Antibody substitutions at the surface of the copper chaperone CopZ

The target is the copper chaperone CopZ from the Terrabacteria group, whose residues appear without a prefix: MAELTTTVLSTSGMHCRSCSMMIDMTLSDLEGVQASQTDLASGKTEVAYDPDVVNLDDIRAAIRGAGYDVE

The starting antibody Fv, with heavy (H:) and light (L:) chains each numbered sequentially, is: VH: QVQLQQSGPELVKPGASVKISCKASGYDFTRRSMNWVKQRPGQGLEWIGRIYVEYDFVNYSEKFKGKATLTADKSSSTAYMHLSSLTSVDSAVYFCARLIDSITLGDGASYWGQGTSVTVSS VL: DILLTQSPAILSVSPGERVSLSCRASQSIENFLHWYQQRTNGSPRPLIKYATTLVSGIPSRFSGSGSGTDFTLNINSVESEDIADYFCQQDFLNQITFGAGTKLELK

In silico complex, binder last:
């Protein structure tokens, strides 16, 4: 089993429950991402991923491609 | 060795319905979205929609709402597209595909099925 | 909807020529633009992802450039096997559209 890295990203542009679900669906679809949880209230997206398959810039790009801001 | 194997050609009459299958192997089917694309001769490619299998959520192109219904069977790793009320404009080749937005750099960019020809004739 | 306009529609070339195929988006799509090749009776084959990144296994004579609204696919020395339709696809904002394609022919 590959060793996972967990990181918390700041995400914004969310205005409803479906927005946080869209981020999590988008990240779940990305190869190398094992789990994510986006909290609408805090604007935090926690991501567990395999750094040998995907990097943090790819994860950020996926969130931007879905139409949300990410730091 | 990602493979997407589609069901065979369909010849149907106007007004009928068809259900096209796309069996996936070589990756975690449940964790990945599946896209469906229509290609008519001379008309290029049209995106029909995407199903997020894990979430059982479908994002449809507006043009295909009411025409197409996307479903998936997790236990058989098979995606389905149901097309209703067929007319001659529905005659096309239909592809299932994993598109680039679901594939990381350094792995194959996208995977397309072999296509399923649907012919609507009187 | 984000419209992708490809030009030219048909391009006739001799082997060894350099060609450039254009794709223009109706609004900025950043780098969320991808290029595919489709040979007669074949399934689409990805060439370039995210505007500039060559897909693994694609010959280095293919390259992509651009961002925002204007994108280009280059083939620096056309070979007979390159005869195909080429199309761009965007996936910005969770909606996917395709260009109408450019047909590449040999003279």
């Amino acid at each position: 089993m590959a060793e996972l890295t967990t990181t918390v990203l700041s995400t914004s542009g969310m205005h409803c429950r479906s927005c946080s679900m869209m981020i999590d669906m988008t990240l779940s679809d990305l190869e190398g991402v094992q789990a994510s949880q986006t909290d609408l209230a805090s604007g935090k997206t926690e991501v567990a991923y395999d750094p040998d398959v995907v990097n943090l810039d790819d994860i950020r790009a996926a969130i931007r491609g879905a139409g949300y801001d990410v730091e | 060795q990602v493979q997407l194997q589609q069901s065979g050609p369909e010849l149907v009459k106007p007004g009928a319905s068809v259900k096209i299958s796309c069996k996936a192997s070589g990756y975690d089917f449940t964790r990945r979205s599946m896209n469906w694309v229509k290609q008519r001769p001379g008309q290029g490619l049209e995106w029909i929609g995407r199903i997020y299998v894990e979430y059982d959520f479908v994002n449809y192109s507006e043009k295909f709402k009411g025409k197409a219904t996307l479903t998936a069977d997790k236990s058989s790793s098979t995606a389905y597209m149901h097309l209703s009320s067929l007319t001659s404009v529905d005659s096309a080749v239909y592809f299932c595909a994993r598109l680039i937005d679901s594939i990381t750099l350094g792995d194959g960019a996208s995977y397309w099925g072999q296509g399923t020809s649907v012919t609507v004739s009187s | 909807d984000i419209l992708l306009t490809q030009s030219p529609a048909i391009l006739s070339v001799s082997p060894g020529e350099r060609v450039s195929l254009s794709c223009r988006a109706s609004q900025s799509i950043e780098n969320f633009l991808h290029w595919y090749q489709q040979r007669t009776n074949g399934s689409p084959r990805p060439l370039i992802k995210y505007a500039t990144t060559l897909v693994s296994g694609i010959p280095s004579r293919f390259s992509g450039s651009g961002s925002g609204t204007d994108f280009t696919l280059n083939i620096n020395s056309v070979e007979s096997e390159d005869i195909a339709d080429y199309f761009c696809q965007q996936d910005f904002l969770n909606q996917i559209t395709f260009g109408a394609g450019t047909k590449l022919e040999l003279k």

All structures and binding effects described here are computed, not measured.

The predicted affinity conferred by H:p.Thr30Ser exceeds that of the running best, here the starting design. Neither side chain at this CDR-H1 position holds a steady contact with CopZ, and L:Asn94 loses its packing on Met22, so the contacts do not explain the gain. The substitution is carried forward.

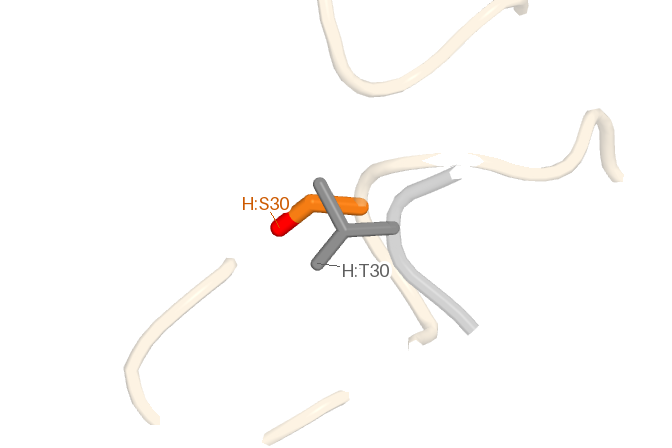
H:p.Thr30Ser, with the old side chain gray and the new one orange; target residues would be blue, but none is close enough to be drawn. These views use one predicted model apiece and draw its polar contacts as dashes; the text goes by what most predictions agree on, which may be fewer bonds.

With H:p.Ser102Trp and L:p.Leu93Gln in place, predicted binding falls. In CDR-H3, serine only grazes Leu30 and Glu31, whereas tryptophan rests against Leu30 and Ala62. In CDR-L3, glutamine keeps the backbone hydrogen bond to Gly65 and adds packing on Gly67, while H:Tyr55 loses Met21. Either substitution could be responsible, and neither is kept.

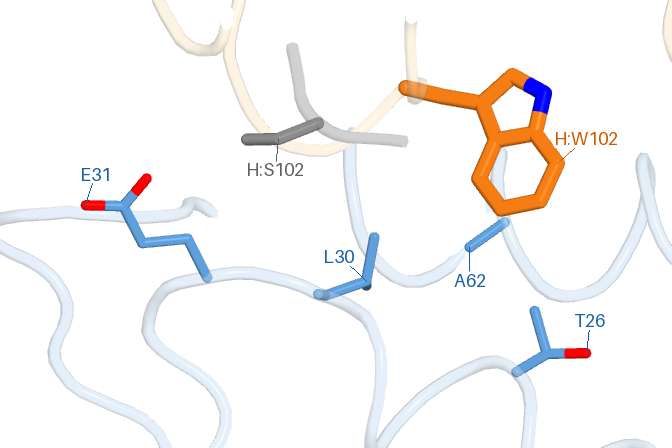
H:p.Ser102Trp with target Thr26, Leu30, Glu31 and Ala62.

The mutant carrying H:p.Arg31Leu and H:p.Asp101Leu is set against the running best, and its modelled binding is about the same. Leucine at H:31 gives up the arginine's hydrogen bonds to the backbone of Val33 and Gln34. Leucine at H:101, in CDR-H3, packs against Asp29 and Leu30, which the aspartate hardly reaches. New packing may offset the lost bonds. The running best stands.

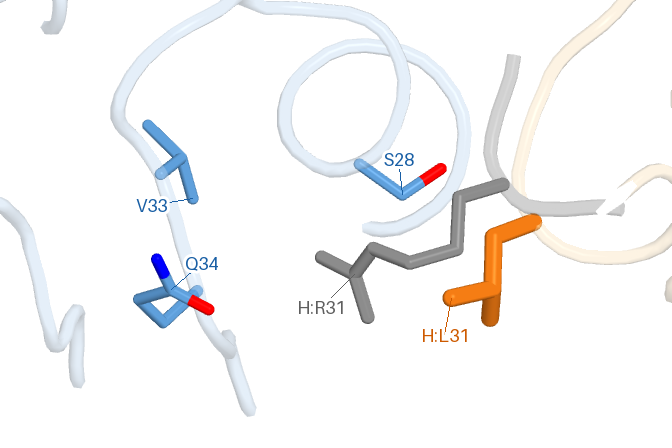
H:p.Arg31Leu with target Ser28, Val33 and Gln34.

For L:p.Leu93Gln alone, predicted binding moves downward. The hydrogen bond to Gly65 persists, as it involves only backbone atoms. The contacts leave the decline unexplained, though a polar amide may suit this site less well than leucine. The substitution is dropped, and it may account for the earlier double mutant's loss.

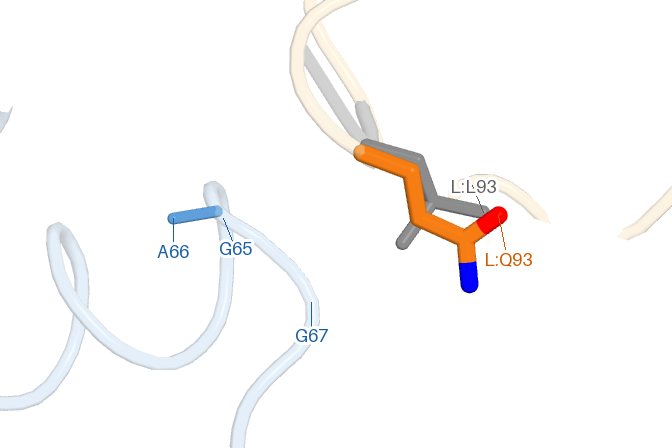
L:p.Leu93Gln with target Gly65, Ala66 and Gly67.

Given H:p.Asp107Thr and L:p.Ile96Val, the mutant is expected to surpass the running best in binding the target. The CDR-H3 aspartate lies near the similarly charged Glu31, while the neutral threonine has no steady contact. Neither residue at L:96 engages CopZ, but nearby L:Asn94 regains Met22 and forms a hydrogen bond to the Ala66 backbone. Relief of repulsion is plausible, although the two effects cannot be separated. Both substitutions are carried forward.

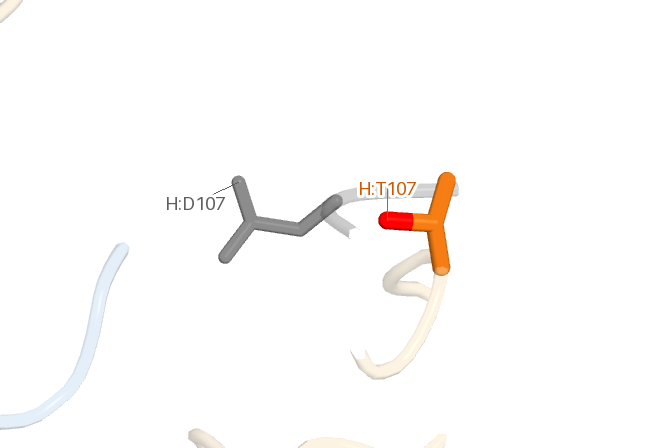
H:p.Asp107Thr, with the old binder laid onto the new pose and no target residue close enough to be drawn.

The mutant with L:p.Asp91Tyr is predicted to bind more weakly than the running best. This CDR-L3 aspartate only brushes Gly65, and tyrosine adds merely a glancing contact with Thr26. Despite a new salt bridge from H:Arg98 to Asp29, H:Glu54 and H:Tyr55 lose their hydrogen bonds to Ser28 and Asp24. The bulky ring may shift the antibody on this helix. Aspartate stays.

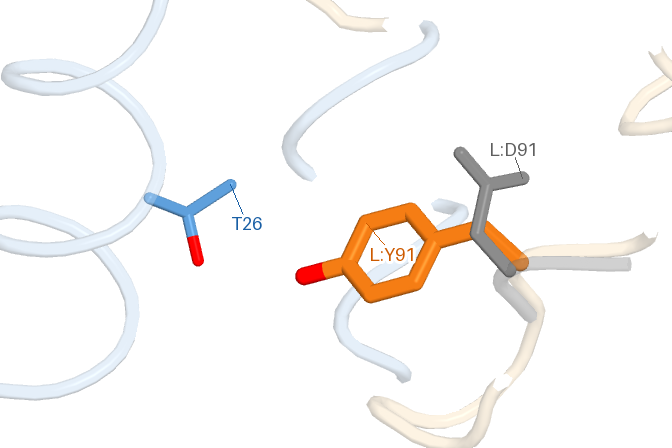
L:p.Asp91Tyr with target Thr26.

The computed affinity conferred by L:p.Phe32Leu trails that of the running best by a wide margin. The CDR-L1 phenylalanine lies against Ala61 and Gly65, which leucine scarcely reaches, and the H:Glu54 bond to Ser28 also disappears. Such small residues leave a shallow helical surface that a flat ring probably covers better than a branched chain. Phenylalanine is retained.

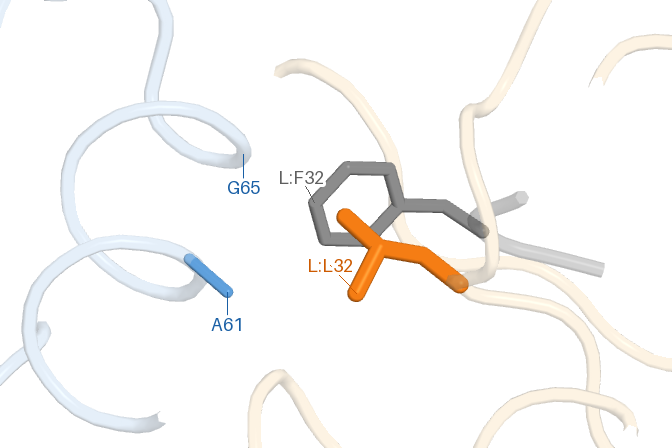
L:p.Phe32Leu with target Ala61 and Gly65.

With H:p.Phe57Ser in place, predicted binding falls steeply. The CDR-H2 phenylalanine packs against Met21, Met22 and Met25, whereas serine keeps only Met25. H:Glu54 again loses Ser28, and H:Leu105 loses Val53. A small hydroxyl side chain is probably a poor partner for this nonpolar methionine patch. The mutant is set aside.

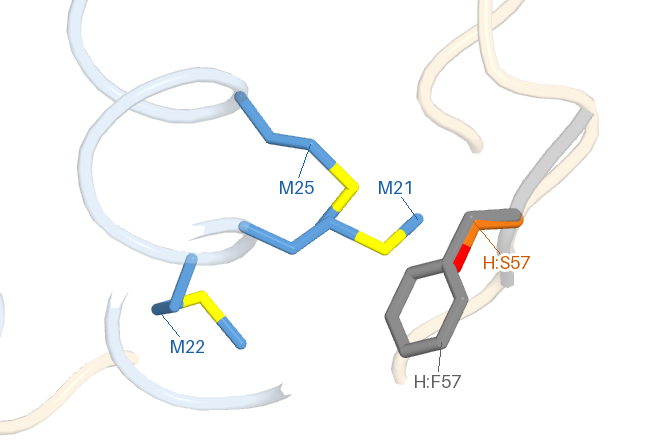
H:p.Phe57Ser with target Met21, Met22 and Met25.

H:p.Ser102Trp, now alone, is set against the running best, and its predicted binding is superior. Both serine and tryptophan only skim Asp58. Elsewhere, H:Arg32 gains a salt bridge to Asp29, H:Ile103 packs on Val53, and L:Phe32 trades Ala61 for Arg64, while other light-chain packing is lost. The benefit therefore seems indirect, perhaps arising from the set of CDR-H3. The substitution is carried forward.

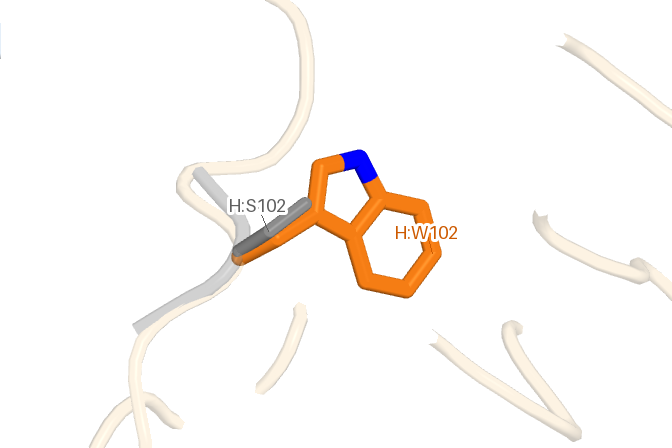
H:p.Ser102Trp, with no target residue close enough to be drawn.

For H:p.Arg32Ser, modelled binding moves sharply downward. This CDR-H1 arginine forms a salt bridge with Asp29, donates a hydrogen bond to its backbone and packs on Glu31. Serine has only a slight contact with Asp29. H:Arg98 takes up a salt bridge there, but the acidic H:Asp101 also draws near. This acidic stretch appears to favor a long, positive side chain at H:32, and arginine stays.

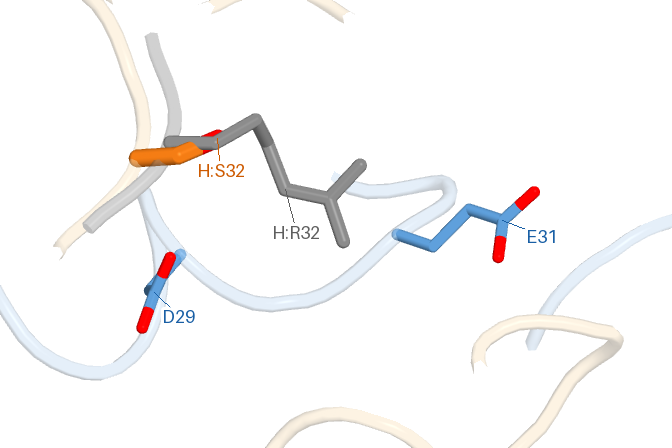
H:p.Arg32Ser with target Asp29 and Glu31.

Given H:p.Trp102Ser and L:p.Leu93Arg, the mutant is expected to fall far short of the running best in binding. The restored serine packs on Leu30, and arginine, like glutamine before it, keeps the Gly65 backbone bond while touching Gly67. The salt bridge from H:Arg32 to Asp29 is lost. Undoing the tryptophan probably contributes, but the arginine's share is unknown. Neither is kept.

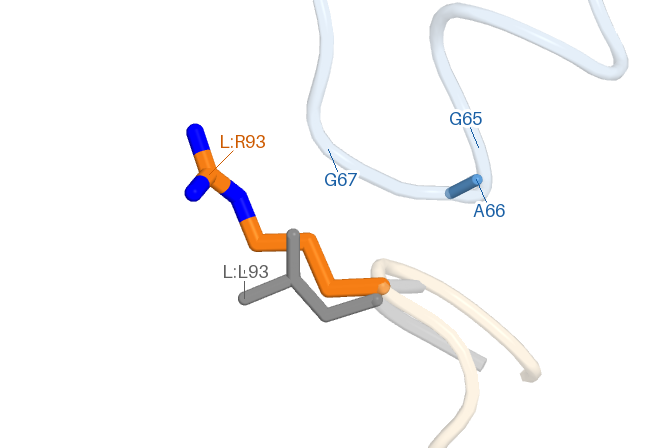
L:p.Leu93Arg with target Gly65, Ala66 and Gly67.

The mutant with H:p.Phe57Val is predicted to bind about as strongly as the running best. Valine gives up Met21 and Met22 and keeps Met25, just as serine does, but here the other contacts hold. Although the backgrounds differ, the comparison suggests that nonpolar character matters more than reaching all three methionines. The running best keeps phenylalanine.

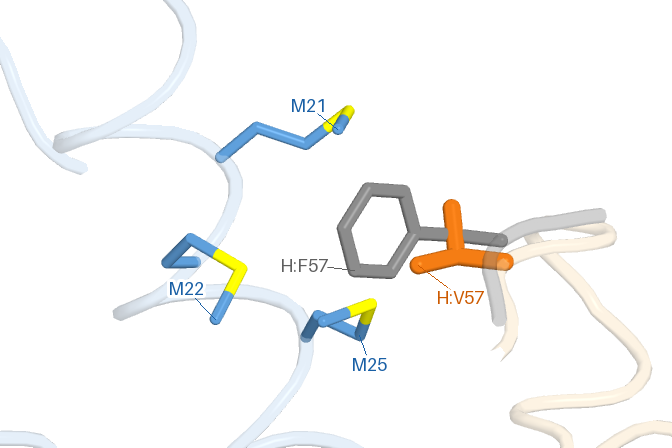
H:p.Phe57Val with target Met21, Met22 and Met25.

The predicted affinity conferred by H:p.Tyr52Gly lies far below that of the running best. The CDR-H2 tyrosine rests on Met25 and Asp29, while glycine hardly touches Met25. H:Arg50 moves against that methionine, but H:Arg32 loses its salt bridge and H:Tyr55 loses packing on Met21 and Ser28. The ring probably both covers the helix and braces its neighbors, and it is retained.

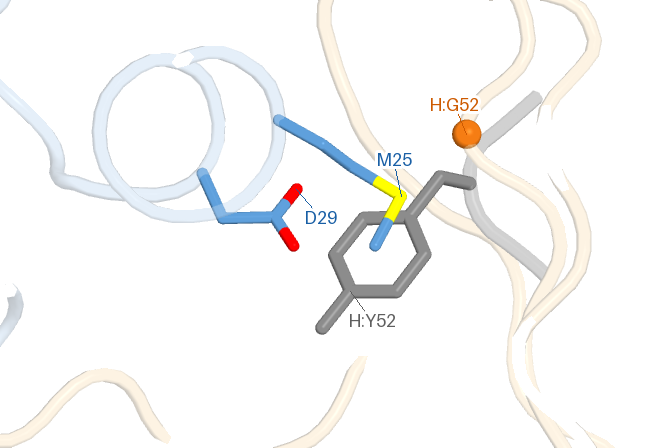
H:p.Tyr52Gly with target Met25 and Asp29.

With H:p.Ser33His and H:p.Glu54Ser in place, predicted binding falls heavily. In the running best, H:Ser33 hydrogen-bonds to Asp29 through both backbone and side chain, and H:Glu54 bonds to Ser28. The mutant cannot be placed reliably on CopZ, so its contacts are unknown. Histidine may crowd the site, or the shorter serine may miss Ser28. Both substitutions are dropped.

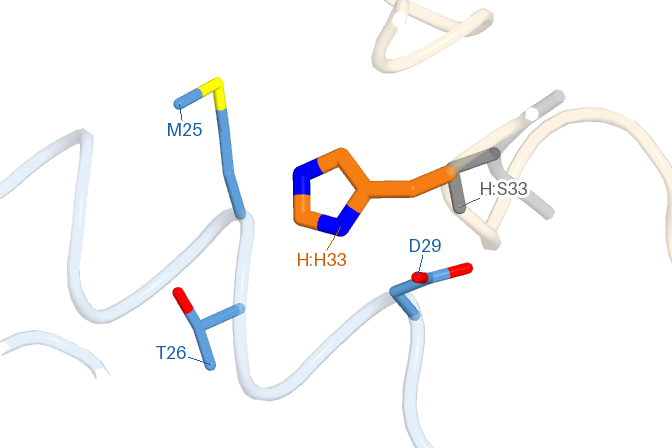
H:p.Ser33His, laid onto the earlier design's pose, with target Met25, Thr26 and Asp29.

The mutant carrying H:p.Asp101Leu and H:p.Leu105Val is set against the running best, and its computed binding is inferior. Leucine at H:101 removes a like-charge approach to Glu31, but also a hydrogen bond to its backbone. Valine at H:105 loses the leucine's packing on Asp52 and Val53, and H:Arg32 loses its bonds to Asp29. The shorter reach at H:105 may matter, though neither substitution is isolated. Neither is kept.

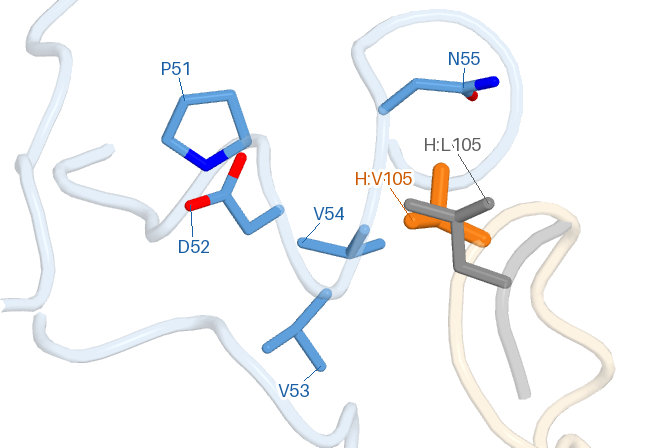
H:p.Leu105Val with target Pro51, Asp52, Val53, Val54 and Asn55.

The best design overall combines H:p.Thr30Ser, H:p.Ser102Trp, H:p.Asp107Thr and L:p.Ile96Val. It has a confidently modelled interface and is predicted to bind far better than the start: VH: QVQLQQSGPELVKPGASVKISCKASGYDFSRRSMNWVKQRPGQGLEWIGRIYVEYDFVNYSEKFKGKATLTADKSSSTAYMHLSSLTSVDSAVYFCARLIDWITLGTGASYWGQGTSVTVSS VL: DILLTQSPAILSVSPGERVSLSCRASQSIENFLHWYQQRTNGSPRPLIKYATTLVSGIPSRFSGSGSGTDFTLNINSVESEDIADYFCQQDFLNQVTFGAGTKLELK

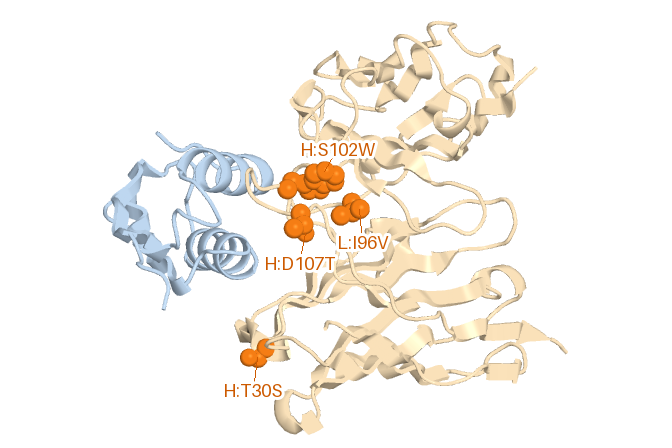
The final complex, with the target pale blue, the binder pale orange and the side chains that differ from the start as orange spheres.

On the helix running from Met21 to Asp29, the predictions favor arginine at H:32 for Asp29, an aromatic ring at H:52 and a nonpolar side chain at H:57 against the methionines. H:Ser33, H:Glu54 and H:Tyr55 supply hydrogen bonds here. On the second helix, they favor a flat ring at L:32 over Gly65, with leucine at L:93, whose backbone bonds to that glycine. H:Ile103, H:Thr104 and H:Leu105 cover the stretch from Asp52 to Asp58.

The predictions also favor tryptophan at H:102 and, less separably, neutral threonine at H:107 with valine at L:96. These residues, like H:Ser30, make little direct contact, so positions bordering the interface deserve attention. The predictions weigh against stripping the side chains at H:32 or H:52, serine at H:57, leucine at L:32, tyrosine at L:91, glutamine at L:93, and replacing H:Ser33 and H:Glu54 together with histidine and serine.